The site on 2-epi-5-epi-valiolone epimerase from Actinomyces sp. poses a mixed chemical problem. An acidic helix lies beside strands that present both nonpolar side chains and polar backbone groups, so a binder must cover greasy surface without stranding charges or hydrogen-bonding atoms. The starting point is a helical minibinder of 83 residues. All structures and outcomes here are computed predictions, and binding has not been measured.

Target: MTGRGIPGAVAVHHVAYTVPDLDQAVEFFTEVIGAELAYTLVQDAAGDWMTRKLDVDATATARIAMLRLGPVTNLELFEYAAPDQRRQLPRNSDWGGHHLAIHVADVDAAAEYLRAQPGVRVLGDPETITDGPIAGDRWVYFATPWGMQLELINLPAGAPFEQQTEVRLYQPEGSWSDHRGAS

Starting binder: HNVQDYTIEELDEIIRRIAEEAERLAAENPDDPDIQRLLRILRRYENARGAYDANGGSESDYFMLYLLARMAIRILRRLQARQ

A model of the two together, with the target as the first chain:
């Protein structure tokens, strides 16, 4: 399939989130989620660079941490200091509402683990979808102590939508703890 | 949040004290996953401390040291609460 899409694209390299407290977020993702801290950066204000390159106030500064998140992706966390900063995370129904979904073998066991973690809120009980294109999907949302939305999911291959298309969702093939040399 | 709550000398001293306690805890329970994680963080601090010196004390290298120290402190507190 040439000529369509971003030229030379290889993979999604990372997802990124702005968090209120980078120390708290790095601790949560490394201690609770099992990510691994790769590197950090500090970005100072420089003329209009922050506005031109990042679309924020020119006086803004940022602290940045890149984490390896499981066998297939990375997580980039930003803490900004900016004079016009909004300090309320969107609800899932707001524009900009978001979540990151973690594929787990046992959603119920993972949910119980998360319920025991300080400040984590699991949104209701895990549910298995019984009808429609993703029947068999078991899922539940949860929120970090600062309100960032995440999801536990188990959606195996063979879902009903596969009968209507050749498109397949990516199925990870790695150990969650494999943070070295794998991609 | 203030990125540089500690001087580099204060971070080094914090890490030194944690390393002494980690050695004692590891002697008593060498297979404890938290102790093994703490020892790994302490090794990372040592490597990052060398990078800090090699790069002339950059803010980015300092921030790595700061985060590693904070992680080490939190793990040690958890281990001591279980004693």
């Amino acid at each position: 399939m040439t000529g369509r899409g971003i030229p030379g694209a290889v993979a999604v390299h990372h997802v990124a989130y702005t968090v209120p407290d980078l120390d708290q977020a790095v601790e949560f993702f490394t201690e609770v989620i099992g990510a691994e801290l790769a590197y950090t950066l500090v970005q100072d204000a420089a003329g209009d660079w922050m506005t031109r390159k990042l679309d924020v106030d020119a006086t803004a500064t940022a602290r940045i941490a890149m984490l390896r998140l499981g066998p297939v992706t990375n997580l980039e966390l930003f803490e900004y200091a900016a004079p016009d900063q909004r300090r309320q995370l969107p609800r899932n129904s707001d524009w900009g509402g978001h979540h990151l979904a973690i594929h787990v073998a046992d959603v119920d066991a993972a949910a119980e683990y998360l319920r025991a973690q300080p400040g984590v809120r699991v949104l209701g009980d895990p549910e298995t979808i019984t009808d429609g294109p993703i029947a068999g999907d078991r899922w539940v949302y949860f929120a970090t102590p600062w309100g960032m939305q995440l999801e536990l999911i188990n959606l195996p291959a063979g879902a009903p939508f596969e009968q209507q298309t050749e498109v397949r969702l990516y199925q990870p093939e790695g150990s969650w703890s494999d943070h070295r040399g794998a991609s | 949040h203030n990125v540089q709550d500690y001087t580099i000398e204060e971070l080094d001293e914090i890490i030194r004290r944690i390393a002494e306690e980690a050695e004692r805890l590891a002697a008593e329970n060498p297979d404890d996953p938290d102790i093994q994680r703490l020892l790994r963080i302490l090794r990372r601090y040592e490597n990052a401390r060398g990078a800090y010196d090699a790069n002339g004390g950059s803010e980015s290298d300092y921030f790595m040291l700061y985060l590693l120290a904070r992680m080490a402190i939190r793990i040690l507190r958890r281990l001591q609460a279980r004693q």

Each trial mutates the incumbent, the best design so far. Residues belong to the binder unless identified as the target's.

## Trial 1

What do V3I and D5Q in the N-terminal loop, R44Q in helix 2 and E59A in helix 3 do together?

Prediction: The variant ranks about level with the start, which remains the incumbent. Glutamine preserves arginine's hydrogen bond to the backbone of target L37. A59 still meets target V42 without placing a negative charge near target D44. I3 leaves target R63, but H1 and N2 engage it instead.

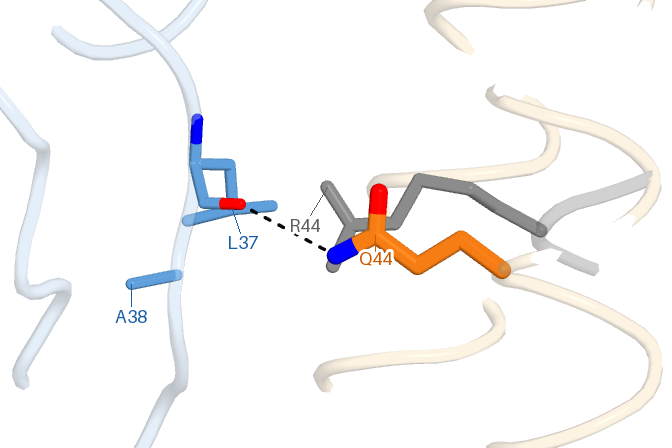
R44Q beside target L37 and A38, with the old side chain gray, the new one orange and target residues blue. The close-ups each come from a single predicted structure, whose polar contacts are dashed; the discussion ignores those that don't recur across predictions.

## Trial 2

How does R44S fare with the helix 3 mutations E59M, M71V and R74K?

Prediction: The set ranks worse and is dropped. In the incumbent, R44 bonds to target backbone, M71 rests on target T30, and R74 pairs with target D23 and E27. Shorter side chains may reach these partners less well, though the new complex is too uncertain to tell.

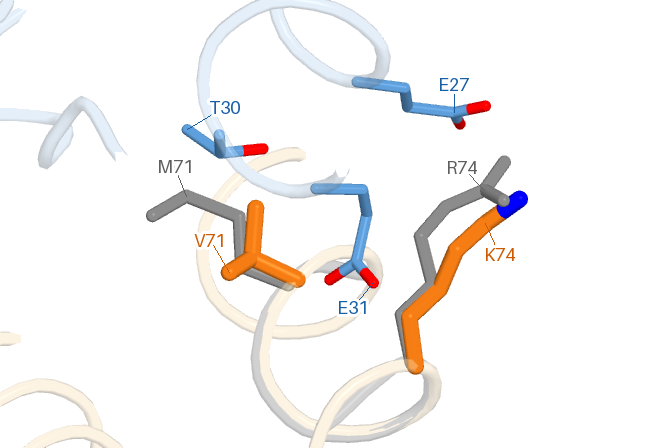
R74K and M71V near target E27, T30 and E31, with the old binder overlaid on the new pose.

## Trial 3

What follows from S60V, I75H and R78S, all in helix 3?

Prediction: The calculation disfavors them and finds no reliable placement. S60 originally hydrogen-bonds with target T40 and the backbone of target V42, while R78 pairs with target E31, which I75 only grazes. Removing a hydroxyl at one end of the helix and a charge at the other could loosen both.

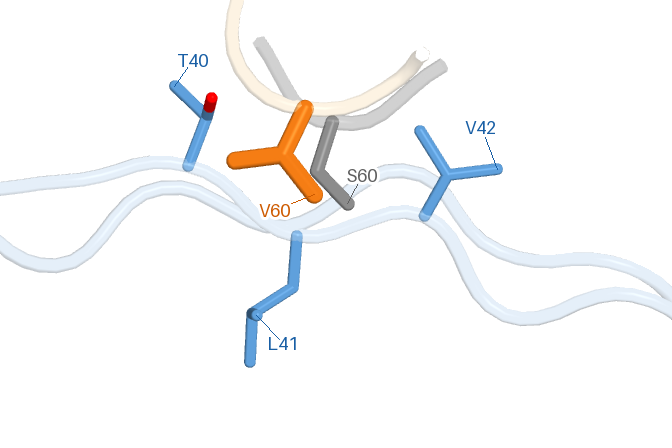
S60V beside target T40, L41 and V42.

## Trial 4

Where do H1M, at the N-terminus, and E59A and M64L, in helix 3, leave the design?

Prediction: It scores slightly below the incumbent, with uncertain new contacts. M64 lies against target L37 and Y39, and branched leucine may follow that surface less easily than flexible methionine.

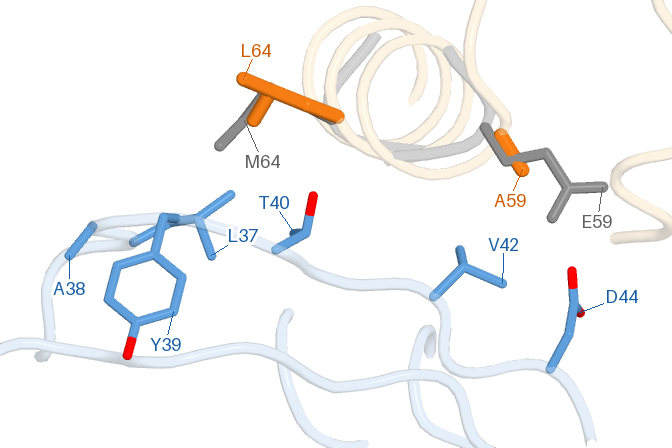
M64L and E59A with target L37 to T40, V42 and D44.

## Trial 5

What if H1M accompanies L25F in helix 1 and L76V and R77E in helix 3?

Prediction: The ranking hardly moves, and the incumbent stays. H1 only brushes target E79 and the other original residues have no lasting target contact, which fits a neutral result. The variant's own placement is unresolved.

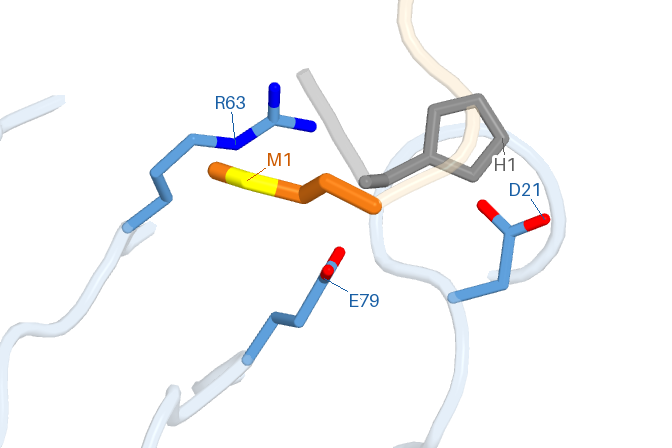
H1M near target D21, R63 and E79.

## Trial 6

How do the interface mutations R44Q, E59A, M64L and R74K combine?

Prediction: They come out about even and are not kept. No dependable pose emerges, but glutamine can still donate a hydrogen bond, leucine is still nonpolar and lysine is still positive. Any cost of M64L therefore seems small or easily offset.

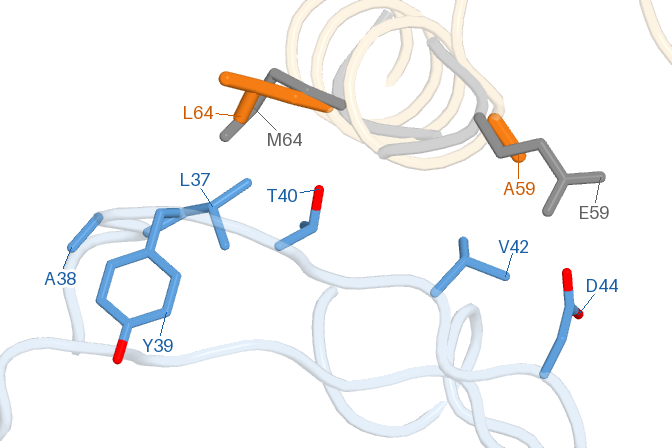
M64L and E59A beside target L37 to T40, V42 and D44.

## Trial 7

What is the effect of H1E with E59A, F63L and M64K in helix 3?

Prediction: This variant ranks lower, and its contacts cannot be trusted. F63 originally covers target L22, T40, V42 and R63, next to M64 on target L37 and Y39. Burying lysine's charge there is a plausible cost, although no mutation is isolated.

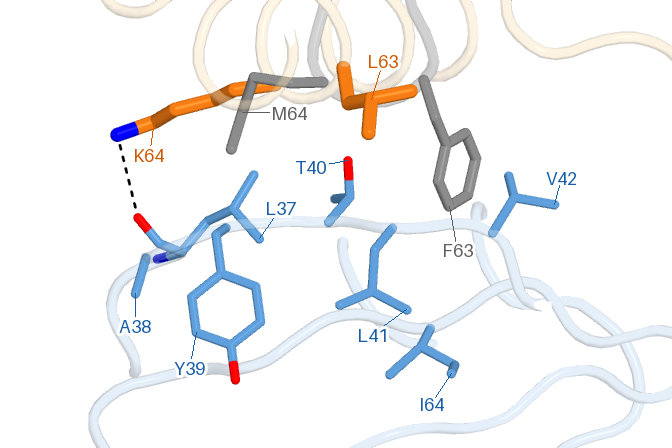
F63L and M64K against target L37 to V42 and I64.

## Trial 8

How does the binder respond to H1G, F63T, R74H and, in helix 2, R37D?

Prediction: It comes out behind, without a well-defined pose. R37 and R74 form salt bridges to the target's acidic helix, which aspartate would probably repel and mostly neutral histidine would match poorly. Threonine also offers much less nonpolar surface than F63.

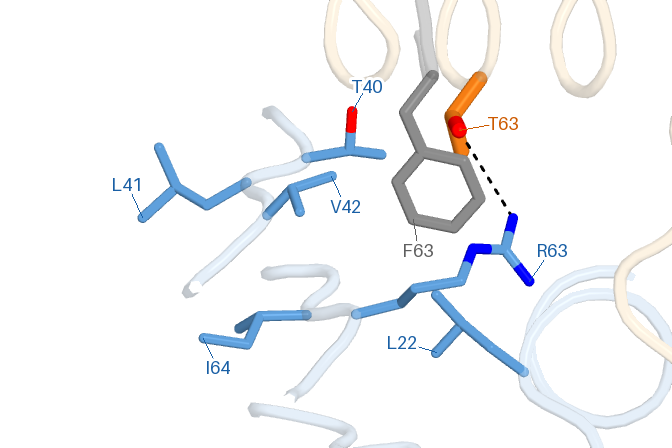
F63T among target L22, T40 to V42, R63 and I64.

## Trial 9

What happens when E59R, S60F, F63S and M64I remodel the start of helix 3?

Prediction: The design scores below the incumbent and cannot be placed reliably. These positions face the target's strands. Phenylalanine may crowd the spot where S60 hydrogen-bonds, while serine would leave uncovered much of the surface beneath F63.

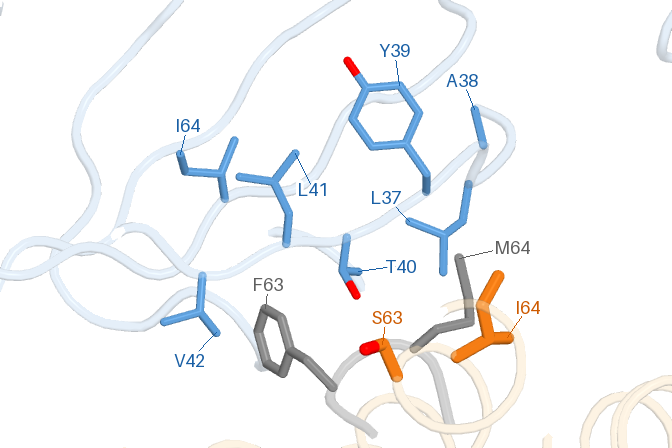
F63S and M64I facing target L37 to V42 and I64.

## Trial 10

What comes of H1M and F63L together with S58P, just before helix 3?

Prediction: The trio ranks better and becomes the incumbent. L63 keeps phenylalanine's contacts with target L22, T40 and R63, although both it and S60 lose touch with target V42. M1 barely reaches the target and P58 makes no steady contact, so the contacts do not explain the gain. Proline may steady the start of the helix, or leucine may fit more easily.

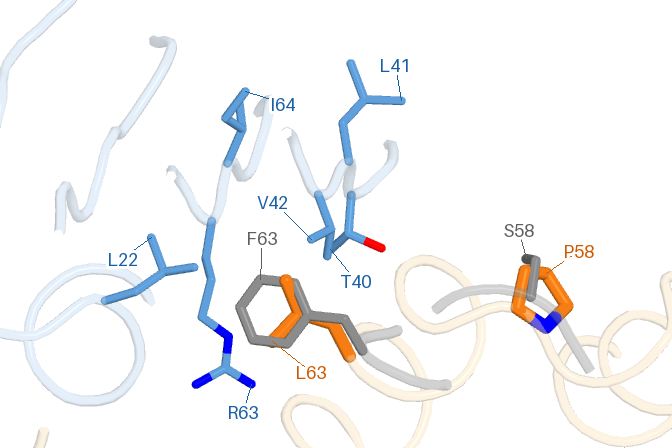
F63L and S58P with target L22, T40 to V42, R63 and I64.

## Trial 11

How do N2D, L25F and E59A fare alongside L67F, midway along helix 3?

Prediction: They are disfavored by the calculation, and the binder docks differently. L67 sits against target D23 and L37, whereas F67 meets target Q24, E27, F28 and P145, and position 59 leaves target V42. The ring may be too bulky for leucine's place between the target's helix and strand.

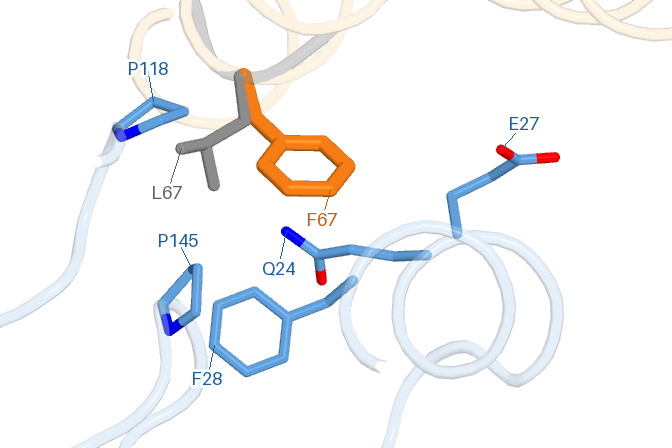
L67F with target Q24, E27, F28, P118 and P145, the old binder superimposed on the new pose.

## Trial 12

What do R40Q and R44V in helix 2 and S60D and M71I in helix 3 change?

Prediction: The design ranks lower. Valine's side chain cannot replace the hydrogen bonds from R44 to the backbone of target L37 and A38. Position 71 shifts from target T30 to E31, and helix 3 loses some packing against target L22, L37 and Y39. D60 still hydrogen-bonds to the strand, making it a less obvious culprit.

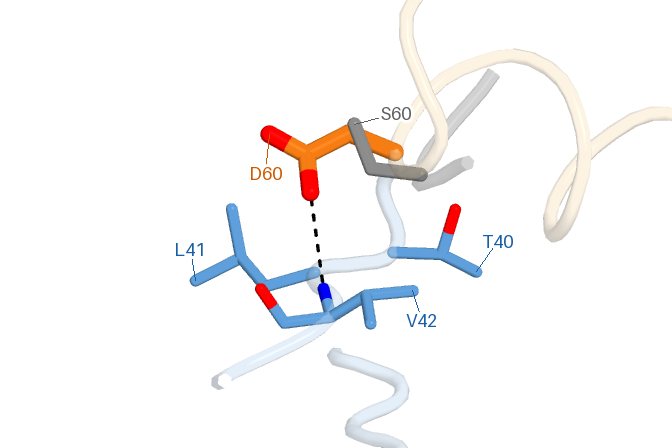
S60D next to target T40, L41 and V42.

## Trial 13

Does the ranking move with E59R and the loop mutations M1Q, V3L and Q4R?

Prediction: It stays about the same, so the incumbent holds. R59 turns a like-charge encounter with target D44 into a salt bridge, and Q1 and L3 engage target R63. However, R4 nears that same arginine and R37 nears target R180, so repulsion may cancel the gains.

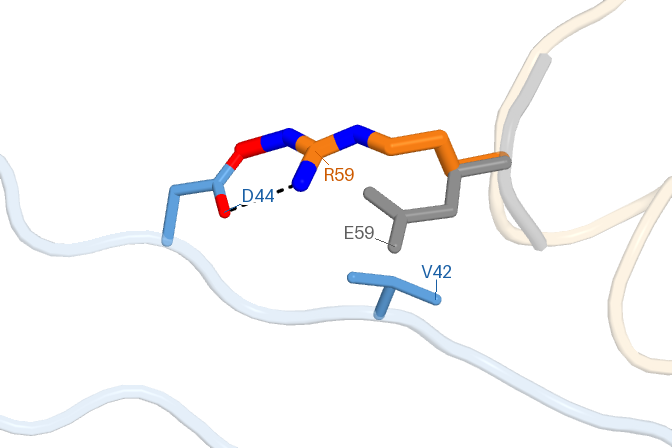
E59R with target V42 and D44.

## Trial 14

What results from V3L, E59Q, M64Q and the reversion L63F?

Prediction: The variant ranks far worse, with no credible pose. L63 and M64 form a nonpolar patch over target L22, L37, Y39 and T40. A polar amide at position 64 probably suits it poorly, and restoring phenylalanine may add to the cost.

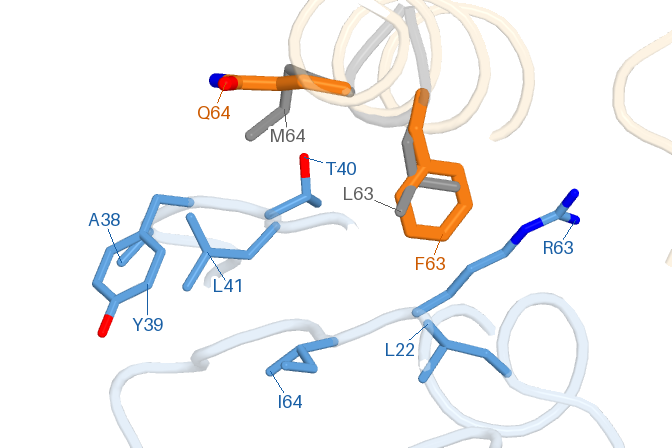
L63F and M64Q near target L22, A38 to L41, R63 and I64.

## Trial 15

How does D12A in helix 1 combine with E59A and R74K?

Prediction: The result is roughly a tie, and nothing is carried forward. K74 loses arginine's salt bridge to target E27, and L67 leaves target D23. New interactions, including N2 with target D44 and R37 with target E36, may compensate. Position 12 stays off the interface.

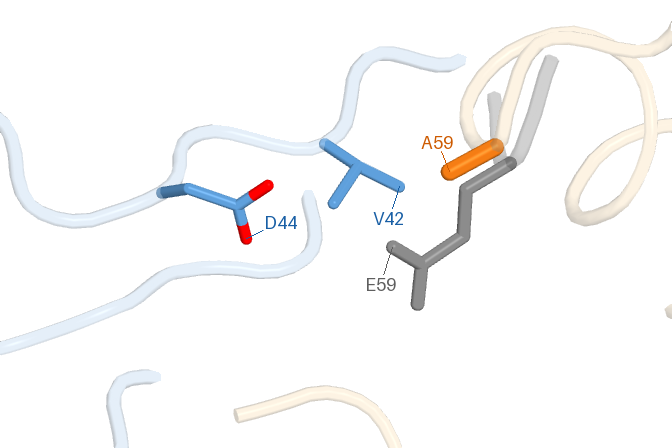
E59A near target V42 and D44.

## Trial 16

What about R44Q, E59A and M71Q, all facing the target?

Prediction: They score level with the incumbent, which stays. Q44 keeps the bond to the backbone of target L37 but not A38, and Q71 rests on target T30 as methionine does. Unbranched glutamine seems an adequate substitute in both places. Elsewhere, S60 regains target V42 while L63 leaves target L22.

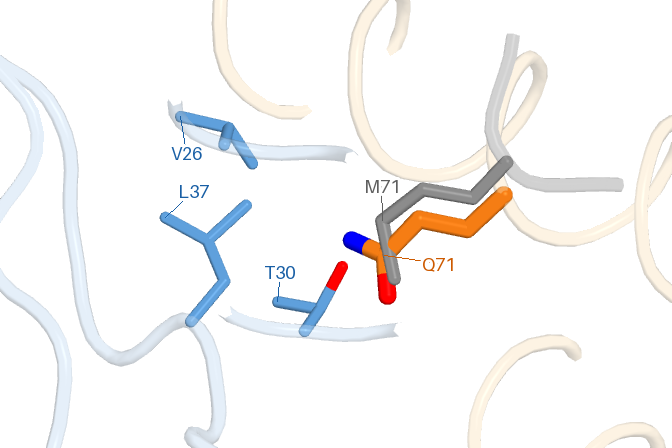
M71Q among target V26, T30 and L37.

## Trial 17

Where do R44Q and M71Q rank when joined by R74K and R77E?

Prediction: This combination comes out ahead and is the new incumbent. Q44 and Q71 hold target L37 and T30, while K74 keeps the salt bridge to target E27 and also touches target E31. L63 loses target L22, but M64 gains target A38, L68 gains target L37, and R37 bonds to the backbone of target T30. E77 has no steady target contact and might stabilize its own helix by pairing with K74. Each mutation has also appeared in a neutral set, so none earns sole credit.

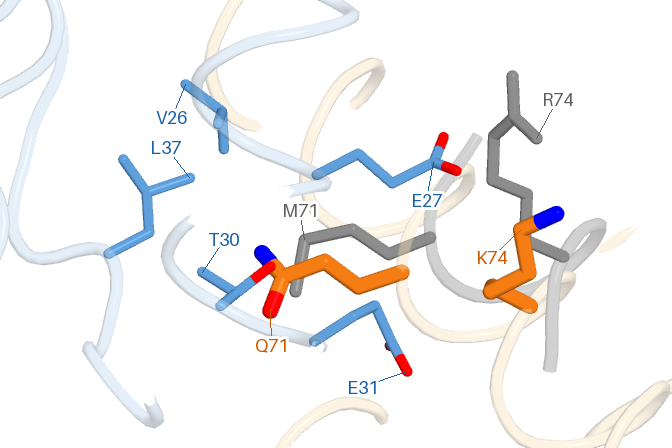
R74K and M71Q with target V26, E27, T30, E31 and L37.

## Trial 18

What do the helix 1 mutations D12A and L25F do in company with E59A?

Prediction: The rank is essentially unchanged, and the incumbent remains. Positions 12 and 25 stay clear of the target, and A59 retains target V42. Removing the negative charge near target D44 brings no evident benefit in this set.

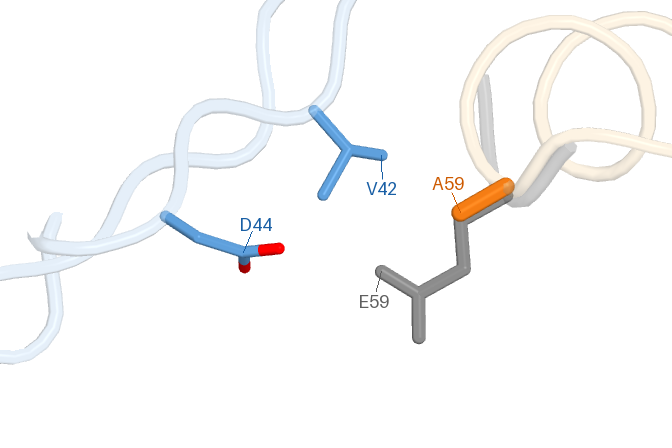
E59A beside target V42 and D44.

## Trial 19

How does E59A fare with D5G in the loop, E10Q in helix 1 and I35V in helix 2?

Prediction: The calculation favors this set, which becomes the incumbent. A59 again keeps target V42 and sheds the charge near target D44, while R70 loses its salt bridge to target D23. The other mutated positions have no steady target contact before or after. Since E59A also occurs in neutral and losing sets, the contacts leave this gain unexplained.

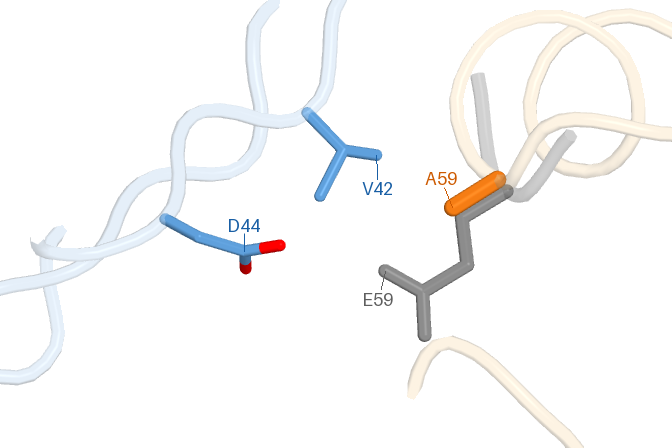
E59A alongside target V42 and D44.

## The resulting design

The best design overall comes from trial 19 and also carries the mutations of trials 10 and 17. It ranks far better than the start, with a predicted interface of moderate confidence.

Final binder: MNVQGYTIEQLDEIIRRIAEEAERLAAENPDDPDVQRLLRILRQYENARGAYDANGGPASDYLMLYLLARQAIKILERLQARQ

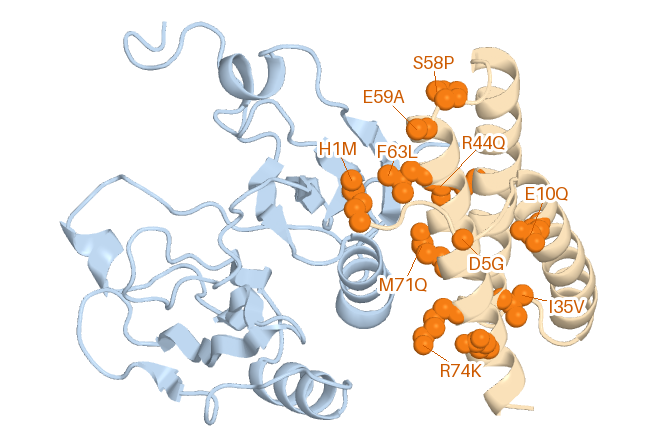
The final complex, with the target pale blue, the binder pale orange and side chains that differ from the start as orange spheres.

## What the predictions favor

Because mutations come in groups, preferences at single positions are inferences. The predictions favor an aliphatic center on helix 3: L63 against target L22, T40, V42 and R63, flexible M64 along target L37 to T40, and L67 and L68 on target L37. Beside it, small S60 hydrogen-bonds to the target's strand. Position 59 is permissive, and alanine suffices to touch target V42.

Around this center, the favored side chains are polar and long enough to reach their partners. Glutamine serves at position 44, bonding to the backbone of target L37, and at position 71, resting on target T30. Y66 hydrogen-bonds to target D23, while positive R37, R70, K74 and R78 pair with target E27 or E31.

The features to avoid are those found only in lower-ranking sets: lysine, glutamine or isoleucine at 64, small polar residues at 63, phenylalanine at 67, larger replacements for S60, short side chains at 44, beta-branched ones at 71, and loss of the positive charge at 37, 74 or 78, opposite the target's acidic helix.